The target was UPF0102 protein Mnod_0024 from Methylobacterium nodulans.

Target sequence: MTRTDDPAARRRRATYLRGHGAERLALLALLLKGYRPLARRFAAAGGEIDLVMRRGSVIAFVEVKARPTLDAAAAAIDARKRRAFSRAARAWIARHPWSAGLTLRADAVFVAPRRWPRHLVSAFDLEPS

Starting binder, a nanobody (VHH) numbered sequentially along its chain: EVQLVESGGGVVQPGGSLRLSCAASGFTLSNYDMYWYRQAAGIERELIAAITSGGSTDYVDSVKGRFTISRDNSENTMYLQMNSLRAEDTGLYYCARITLLKGGGNETTHKLSWGQGTLVTVSS

Folding the sequences together gives this model.
């Protein structure tokens, strides 16, 4: 008989699994819109980007937010988070010089229980540095 | 006019060291993320090191621990200190600036500005 897991460990695992679940739903929603993934969980320059997606001439750097409801606004992404996100985006661009001339966008995808993900195009401006 | 001029390349034995310089004019170097790239014969240019406008640095795995990117803001110059050089480090070394260009409707693109490169040859 296996013993009951440590309650704190179970909560951490559940939180981790919900975050992965939200990312998978966001990815599915974007795939259905014709985006293709270029990177997942890209971390660089002290920032992190949940998904880097491409559709045609657009590269979308995507932040996935799991929320109790879909009423979250772009203004909820504070300046520190936007700066870190932008640093990671610039690092991605530096590693992919073939992307010169393509359109760059910072998007958000909001995920809530029993609701289809909400894709907010151009959720904020990428900072130039 | 934005200009980047690399220097400091040369011929060195394996295990040796070189210091590359990138003199910038037409802009203030410390206001931008700056990069070093290298290009071996027949291969596309590859990113090797970066320094952010805030001074944070990053490196690809193949040079981590051996190369150090730095800058001197008073001279508007960026450096690449290369230690423990290997034959595979042979190539043309470029410094670069990436500029984000804003269009209408939150549209952003980017442009890379490069120098002419400086040649590093590591041979016995």
């Amino acid at each position: 008989m296996t013993r009951t897991d440590d309650p704190a460990a179970r909560r951490r695992r559940a939180t981790y699994l919900r975050g992965h679940g939200a990312e998978r739903l966001a990815l599915l929603a974007l795939l259905l819109k014709g985006y293709r993934p270029l990177a997942r969980r890209f971390a660089a320059a002290g920032g992190e980007i949940d998904l880097v997606m491409r559709r045609g001439s657009v590269i979308a750097f995507v932040e996935v937010k799991a929320r109790p409801t879909l009423d979250a606004a772009a203004a909820a992404i504070d300046a520190r988070k936007r700066r870190a996100f932008s640093r990671a985006a610039r690092a991605w661009i530096a590693r992919h010089p073939w992307s010169a001339g393509l359109t760059l966008r910072a998007d958000a995808v909001f995920v809530a229980p029993r609701r289809w993900p909400r894709h907010l195009v151009s959720a904020f401006d990428l900072e130039p540095s | 006019e934005v200009q980047l001029v690399e220097s400091g390349g040369g011929v060195v034995q394996p295990g040796g060291s070189l210091r590359l310089s990138c003199a910038a004019s037409g802009f203030t170097l410390s206001n931008y993320d700056m990069y070093w790239y290298r290009q071996a014969a027949g291969i596309e240019r590859e990113l090797i090191a970066a320094i952010t406008s805030g001074g944070s640095t990053d490196y690809v795995d193949s040079v981590k621990g051996r190369f150090t990117i730095s800058r001197d803001n008073s001279e508007n110059t960026m450096y690449l200190q290369m230690n423990s050089l290997r034959a595979e480090d042979t190539g043309l070394y470029y410094c670069a600036r990436i500029t984000l260009l804003k269009g209408g409707g939150n549209e952003t693109t980017h442009k890379l500005s490069w120098g002419q490169g400086t040649l590093v040859t590591v041979s016995s």

All structures and binding effects described here were predicted by computation, and none was measured.

## Mutant 1: L100T/H110F

L100T/H110F altered CDR3 of the starting binder, the first parent (the best design so far). L100 had rested against target R90 and P128. H110 had touched target I93, S99, A100 and L104 and hydrogen-bonded to the A100 backbone. For this mutant, predicted binding was essentially unchanged, and the parent was kept.

T100 retained target P128, while F110 retained I93, L104 and a main-chain hydrogen bond to G101. New packing by binder Y37 and N106 may have offset the losses.

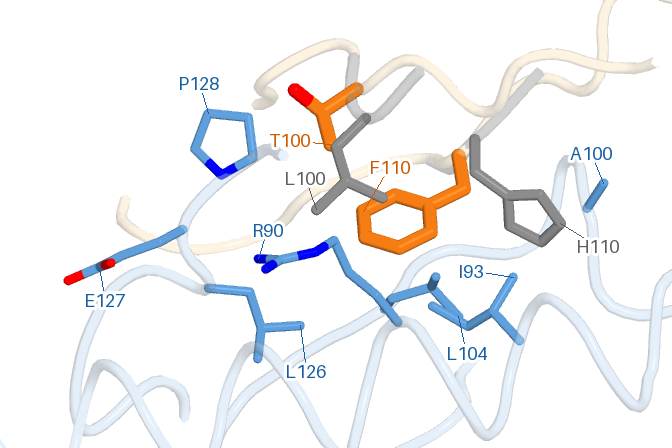
L100T/H110F, with old side chains in gray, new ones in orange, and target residues including R90, I93, L104 and P128 in blue. The close-ups each come from a single predicted structure, whose polar contacts are dashed; the description keeps to bonds found in a majority of the models.

## Mutant 2: D33L

D33L replaced a CDR1 aspartate that formed a salt bridge with target R90. Modelled binding after the edit was worse than the parent's, and it was dropped.

L33 touched target S129 instead, and the salt bridge from binder D58 to target R95 also disappeared. Leucine probably offered too little packing to make up for the lost charge pairing.

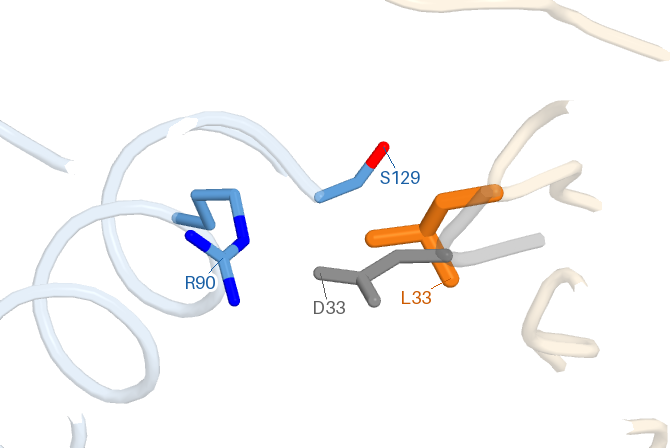
D33L beside target R90 and S129.

## Mutant 3: S53A/I98F

S53A/I98F changed a CDR2 serine that grazed target S129 and a CDR3 isoleucine that lay against target I93 and A94. The predicted outcome was a decline in binding, so neither edit was kept.

A53 had no stable contact. F98 touched target R90 and I93 but not A94, and binder T109 lost target G101. The ring may have fitted this helix less well, although neither edit was tested alone.

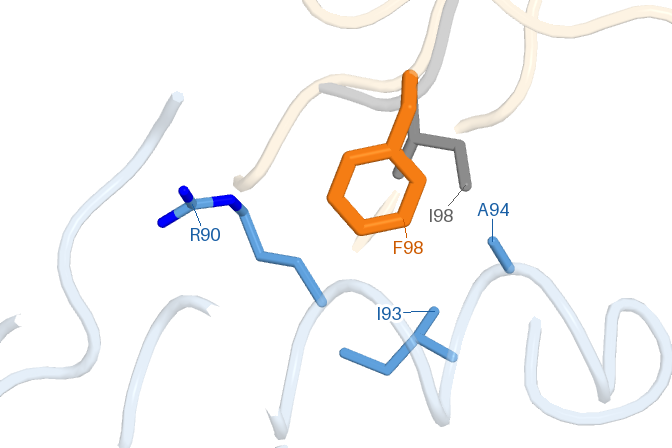
I98F with target R90, I93 and A94.

## Mutant 4: N106R/T108V

N106R/T108V lay in CDR3, where N106 touched target S122, and T108 met target L104 through packing and a main-chain hydrogen bond. Once both edits were in the sequence, predicted affinity was much higher, and this mutant became the parent.

R106 reached along a target loop, hydrogen-bonding to the backbone of S122 and A123, contacting S122, F124 and D125, and forming a salt bridge with D125. V108 preserved the threonine's contacts, and its nonpolar side chain plausibly suited target L104 better. The gain could not be assigned to either edit alone.

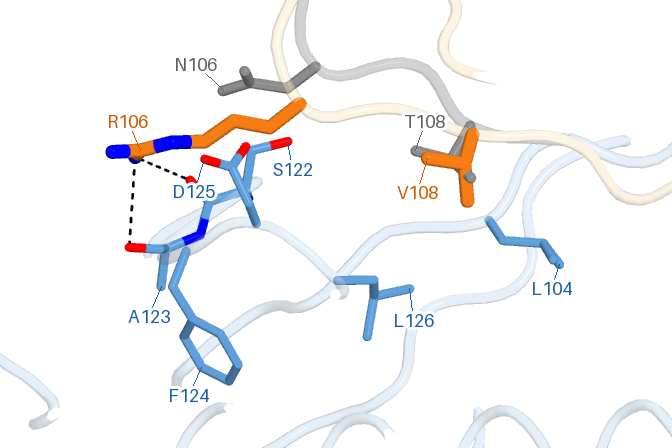
N106R/T108V with target L104 and the loop from S122 to L126.

## Mutant 5: G103K

G103K added a side chain at a CDR3 position that had no consistent target contact. Carrying it, the binder was predicted to bind better than the parent, and took its place.

Binder K103 lay against target T103 and hydrogen-bonded to it, while binder T109 gained a hydrogen bond to the backbone of target L102. The long lysine probably helped secure CDR3 along this strand.

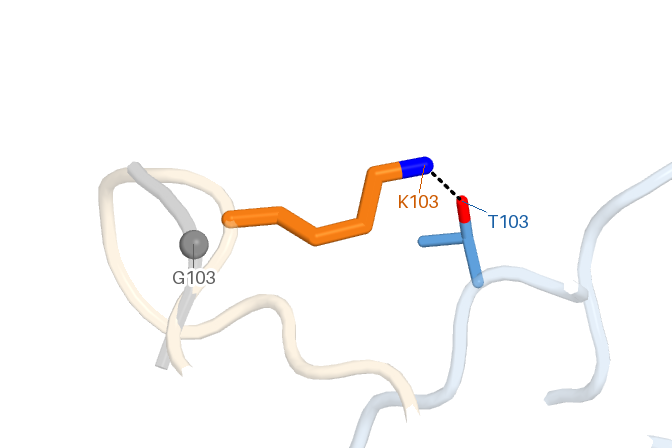
Binder edit G103K next to target T103.

## Mutant 6: Y32K/E107F

Y32K/E107F replaced a CDR1 tyrosine that brushed target S129 and a CDR3 glutamate that touched target T103 and R105. For this mutant, computed binding deteriorated, and the parent stayed.

Both new residues kept the same partners, so the contacts did not explain the decline. Losing a negative charge near target R105, or a ring that supported CDR1, may have mattered.

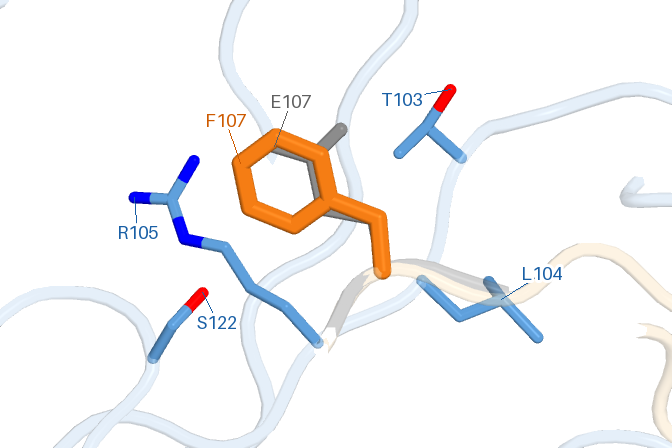
E107F with target T103, L104, R105 and S122.

## Mutant 7: L100I/R106G

L100I/R106G changed the CDR3 leucine next to target P128 and removed the arginine that spanned target S122 to D125. Predicted binding after these edits was on par with that of the parent, which was retained.

I100 still touched target P128. G106 made only glancing contacts and binder K103 lost its packing against target T103, but the backbone of binder G105 gained a hydrogen bond to target S122. A more flexible loop may have compensated for the missing arginine.

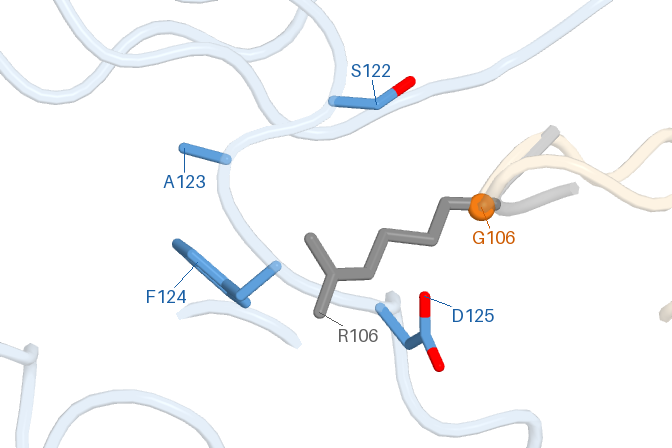
R106G beside target S122, A123, F124 and D125.

## Mutant 8: Y32A/E107Y

Y32A/E107Y altered the CDR1 tyrosine at the edge of target S129 and the CDR3 glutamate against target T103 and R105. The modelled outcome was a large decline in binding, and the edits were discarded.

A32 and Y107 had the same neighbours as before, leaving the loss unexplained by contacts. As in mutant 6, the binder had lost both a ring at 32 and an acid at 107, and either could have been responsible.

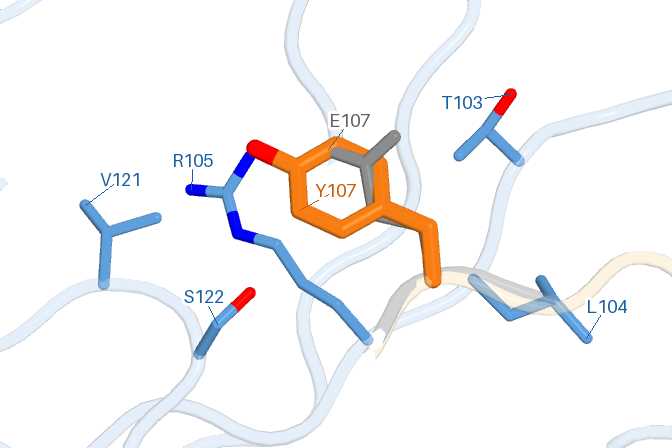
E107Y among target T103, L104, R105, V121 and S122.

## Mutant 9: R106G

R106G alone removed the CDR3 side chain that bonded to the target's S122 and A123 backbone and paired with D125. With glycine in place, expected affinity was about the same, and the parent kept R106.

Again binder G105 hydrogen-bonded to target S122, and binder K103 lost its packing. The arginine thus appeared dispensable here despite its extensive contacts, perhaps because the binder's main chain could stand in for it.

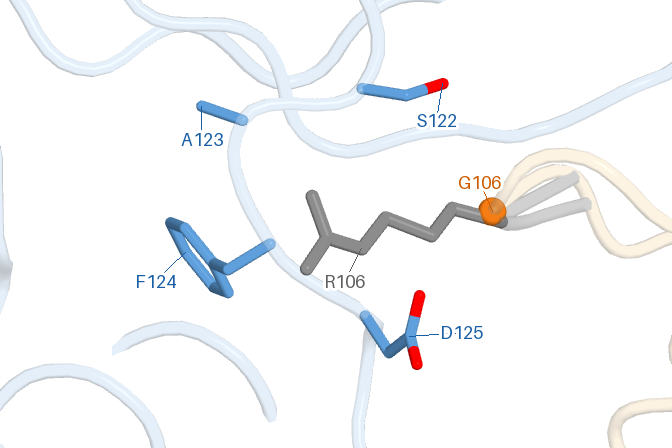
R106G against the target loop from S122 to D125.

## Mutant 10: D33W/Y35W

D33W/Y35W put tryptophans into CDR1, where D33 paired with target R90 and Y35 touched target A94. Carrying them, the binder was roughly level with the parent in predicted binding, and they were not adopted.

W33 spread over target A45, R87 and R90, and W35 over R90 and A94. The salt bridges to target R90 and R95 were lost, as with D33L, but here broad aromatic packing probably made up the difference.

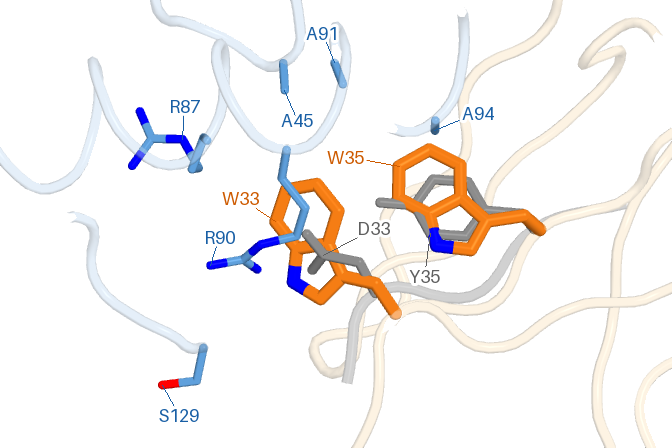
D33W/Y35W with target residues including A45, R87, R90 and A94.

## Mutant 11: D58L/R106E

D58L/R106E changed the CDR2 partner of target R95 and the CDR3 partner of target D125, both held in salt bridges. For this mutant, predicted binding deteriorated sharply, and the parent stood.

L58 touched target A45 instead of R95. E106 contacted target S122 and placed a negative charge near D125. Since glycine was tolerated at 106, repulsion seemed a likelier cause than the mere absence of arginine, though D58L may also have contributed.

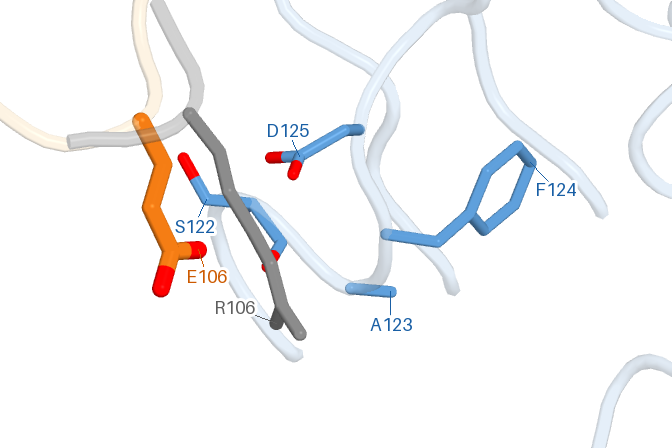
R106E near target S122, A123, F124 and D125.

## Mutant 12: N31S

N31S shortened a CDR1 residue that only skimmed target S129 in the parent. Computed binding after the edit was comparable to the parent's, and N31 stayed.

S31 made the same faint contact, suggesting that this peripheral side chain contributed little.

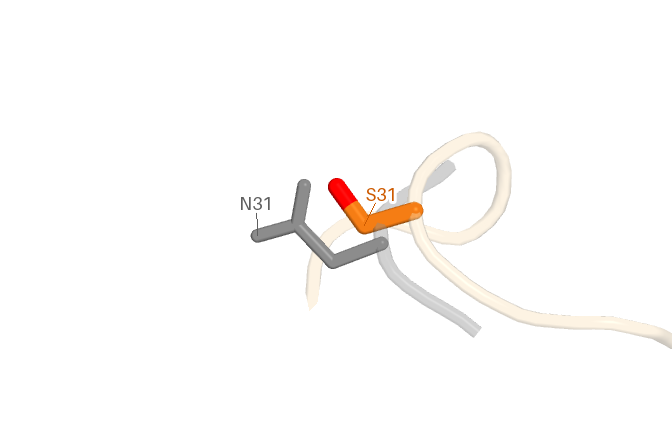
N31S, with no target residue near enough to be drawn.

## Mutant 13: H110N

H110N replaced the CDR3 histidine that sat among target I93, S99, A100 and L104 and hydrogen-bonded to S99 and A100. The predicted outcome was no appreciable change in binding, and the edit was not carried forward.

N110 kept target I93 and L104 and made a main-chain hydrogen bond with G101. The histidine's own hydrogen bonds therefore seemed replaceable.

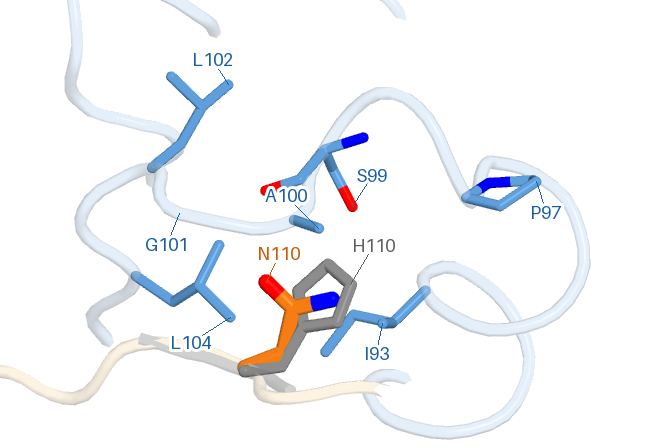
H110N with target residues including I93, S99, A100, G101 and L104.

## Mutant 14: H110V/L112I

H110V/L112I changed that same histidine, between target I93 and L104, and a CDR3 leucine that leaned on target P97. Once both edits were present, modelled affinity was higher, and this mutant became the parent.

V110 touched target I93, A100 and L104 without hydrogen bonds. I112 kept target P97 and added A100, while binder I98 lost target I93. The branched nonpolar pair may have fitted this hydrophobic patch more closely, but their separate effects were not tested.

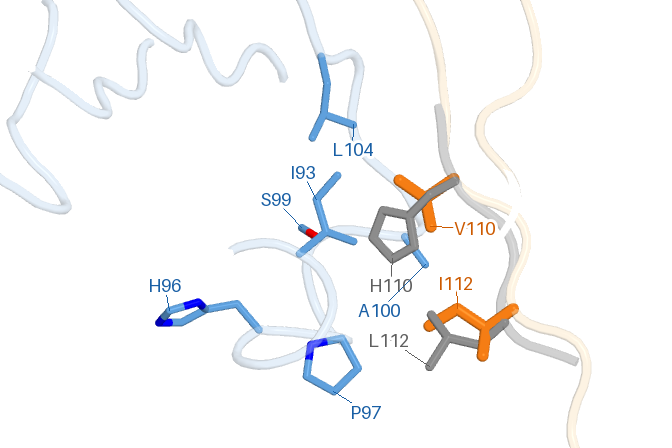
H110V/L112I with target I93, H96, P97, S99, A100 and L104.

## Mutant 15: Y35H/K103I

Y35H/K103I altered the CDR1 tyrosine on target A94 and the CDR3 lysine hydrogen-bonded to target T103. Carrying these edits, the binder was predicted to bind about as well as the parent, which remained in place.

H35 still touched target A94, I103 touched target T103 without the hydrogen bond, and framework Y37 gained contact with target P97. Packing may have mattered more than charge at binder position 103.

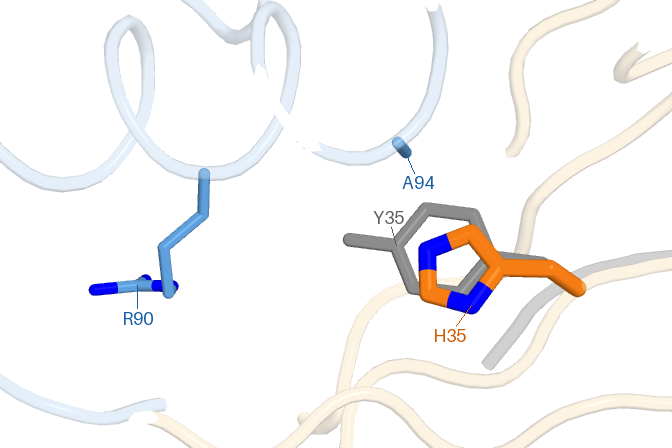
Y35H beside target R90 and A94.

## Mutant 16: V110Y

V110Y enlarged the CDR3 valine that rested on target I93, A100 and L104. For this mutant, expected binding stayed much the same, and valine was kept.

Y110 held those contacts and added hydrogen bonds to target S99 and the backbone of H96 and A100, while binder I112 lost target A100. Extra polar bonds here apparently brought little net benefit, perhaps because they replaced bonds to water.

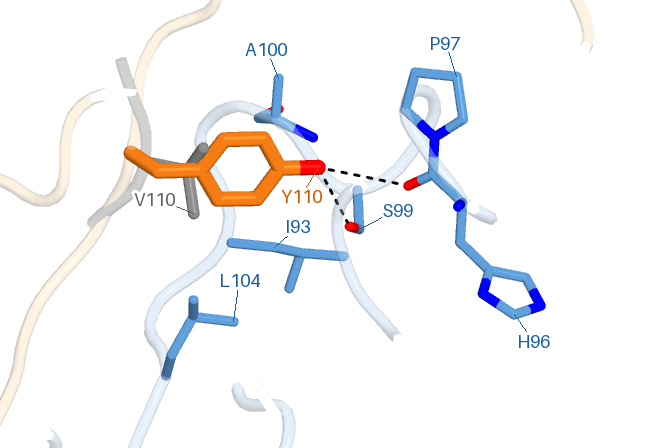
V110Y among target I93, H96, P97, S99, A100 and L104.

## Mutant 17: N31D/R106G

N31D/R106G changed the CDR1 asparagine that grazed target S129 and the CDR3 arginine lying along target S122 to D125. Predicted binding afterwards was similar to the parent's, and neither edit was retained.

D31 had no lasting contact, and G106 only brushed the target. Binder K103 again lost its packing, while the hydrogen bond from binder G105 to target S122 returned, consistent with the compensation suggested earlier.

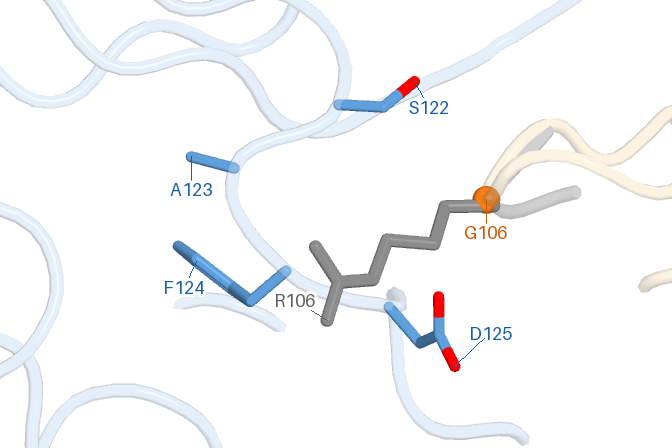
R106G alongside target S122 to D125.

## Mutant 18: Y32H

Y32H put a smaller ring at the CDR1 position that lightly touched target S129. The computed outcome was little or no change in binding, and the parent was kept.

H32 made the same marginal contact. Tyrosine itself seemed unnecessary, but because histidine is also aromatic, this did not settle which edits had harmed mutants 6 and 8.

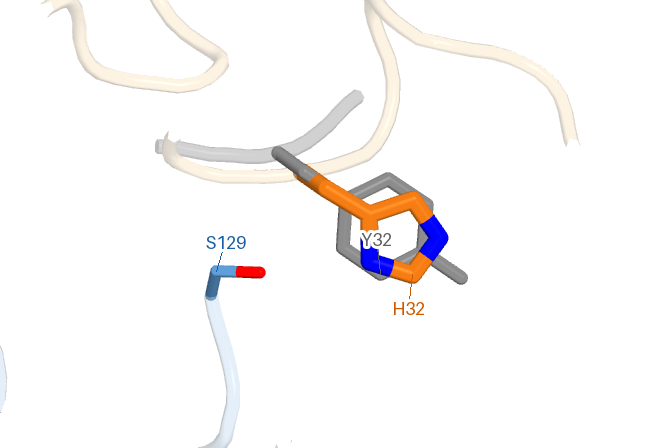
Y32H near target S129.

## The final design and what the predictions favored

The best design was mutant 14, which carried G103K/N106R/T108V/H110V/L112I, all in CDR3. It was predicted to bind far better than the start, and its interface was modelled with confidence.

Final sequence: EVQLVESGGGVVQPGGSLRLSCAASGFTLSNYDMYWYRQAAGIERELIAAITSGGSTDYVDSVKGRFTISRDNSENTMYLQMNSLRAEDTGLYYCARITLLKKGGREVTVKISWGQGTLVTVSS

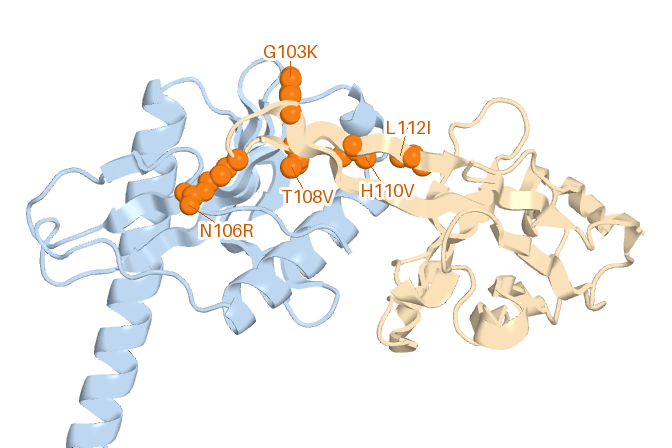
The whole final complex, with the target in pale blue, the binder in pale orange, and side chains that differ from the start as orange spheres.

The predictions favored a CDR3 that paired with the target strand at L104 and covered the nonpolar patch of I93, P97, A100 and L104. Branched hydrophobic residues at binder 108, 110 and 112 did this in the best design, although 110 also accepted polar and aromatic side chains. Binder 103 favored a side chain able to reach target T103. At binder 106, arginine complemented target D125, and glycine served about equally well.

Along the target's helical surface, the predictions favored retaining acids at binder 33 and 58 opposite R90 and R95, though tryptophans at 33 and 35 together were a comparable alternative. Binder Y35, L47 and I98 supplied packing around target A94, and Y37 hydrogen-bonded to its backbone. Binder 31 and 100 tolerated modest changes.

The predictions argued against leucine at binder 33. On the evidence of paired edits only, they also disfavored F98 with A53, an aromatic at 107 with loss of the ring at 32, and especially L58 with an acid at 106 facing target D125.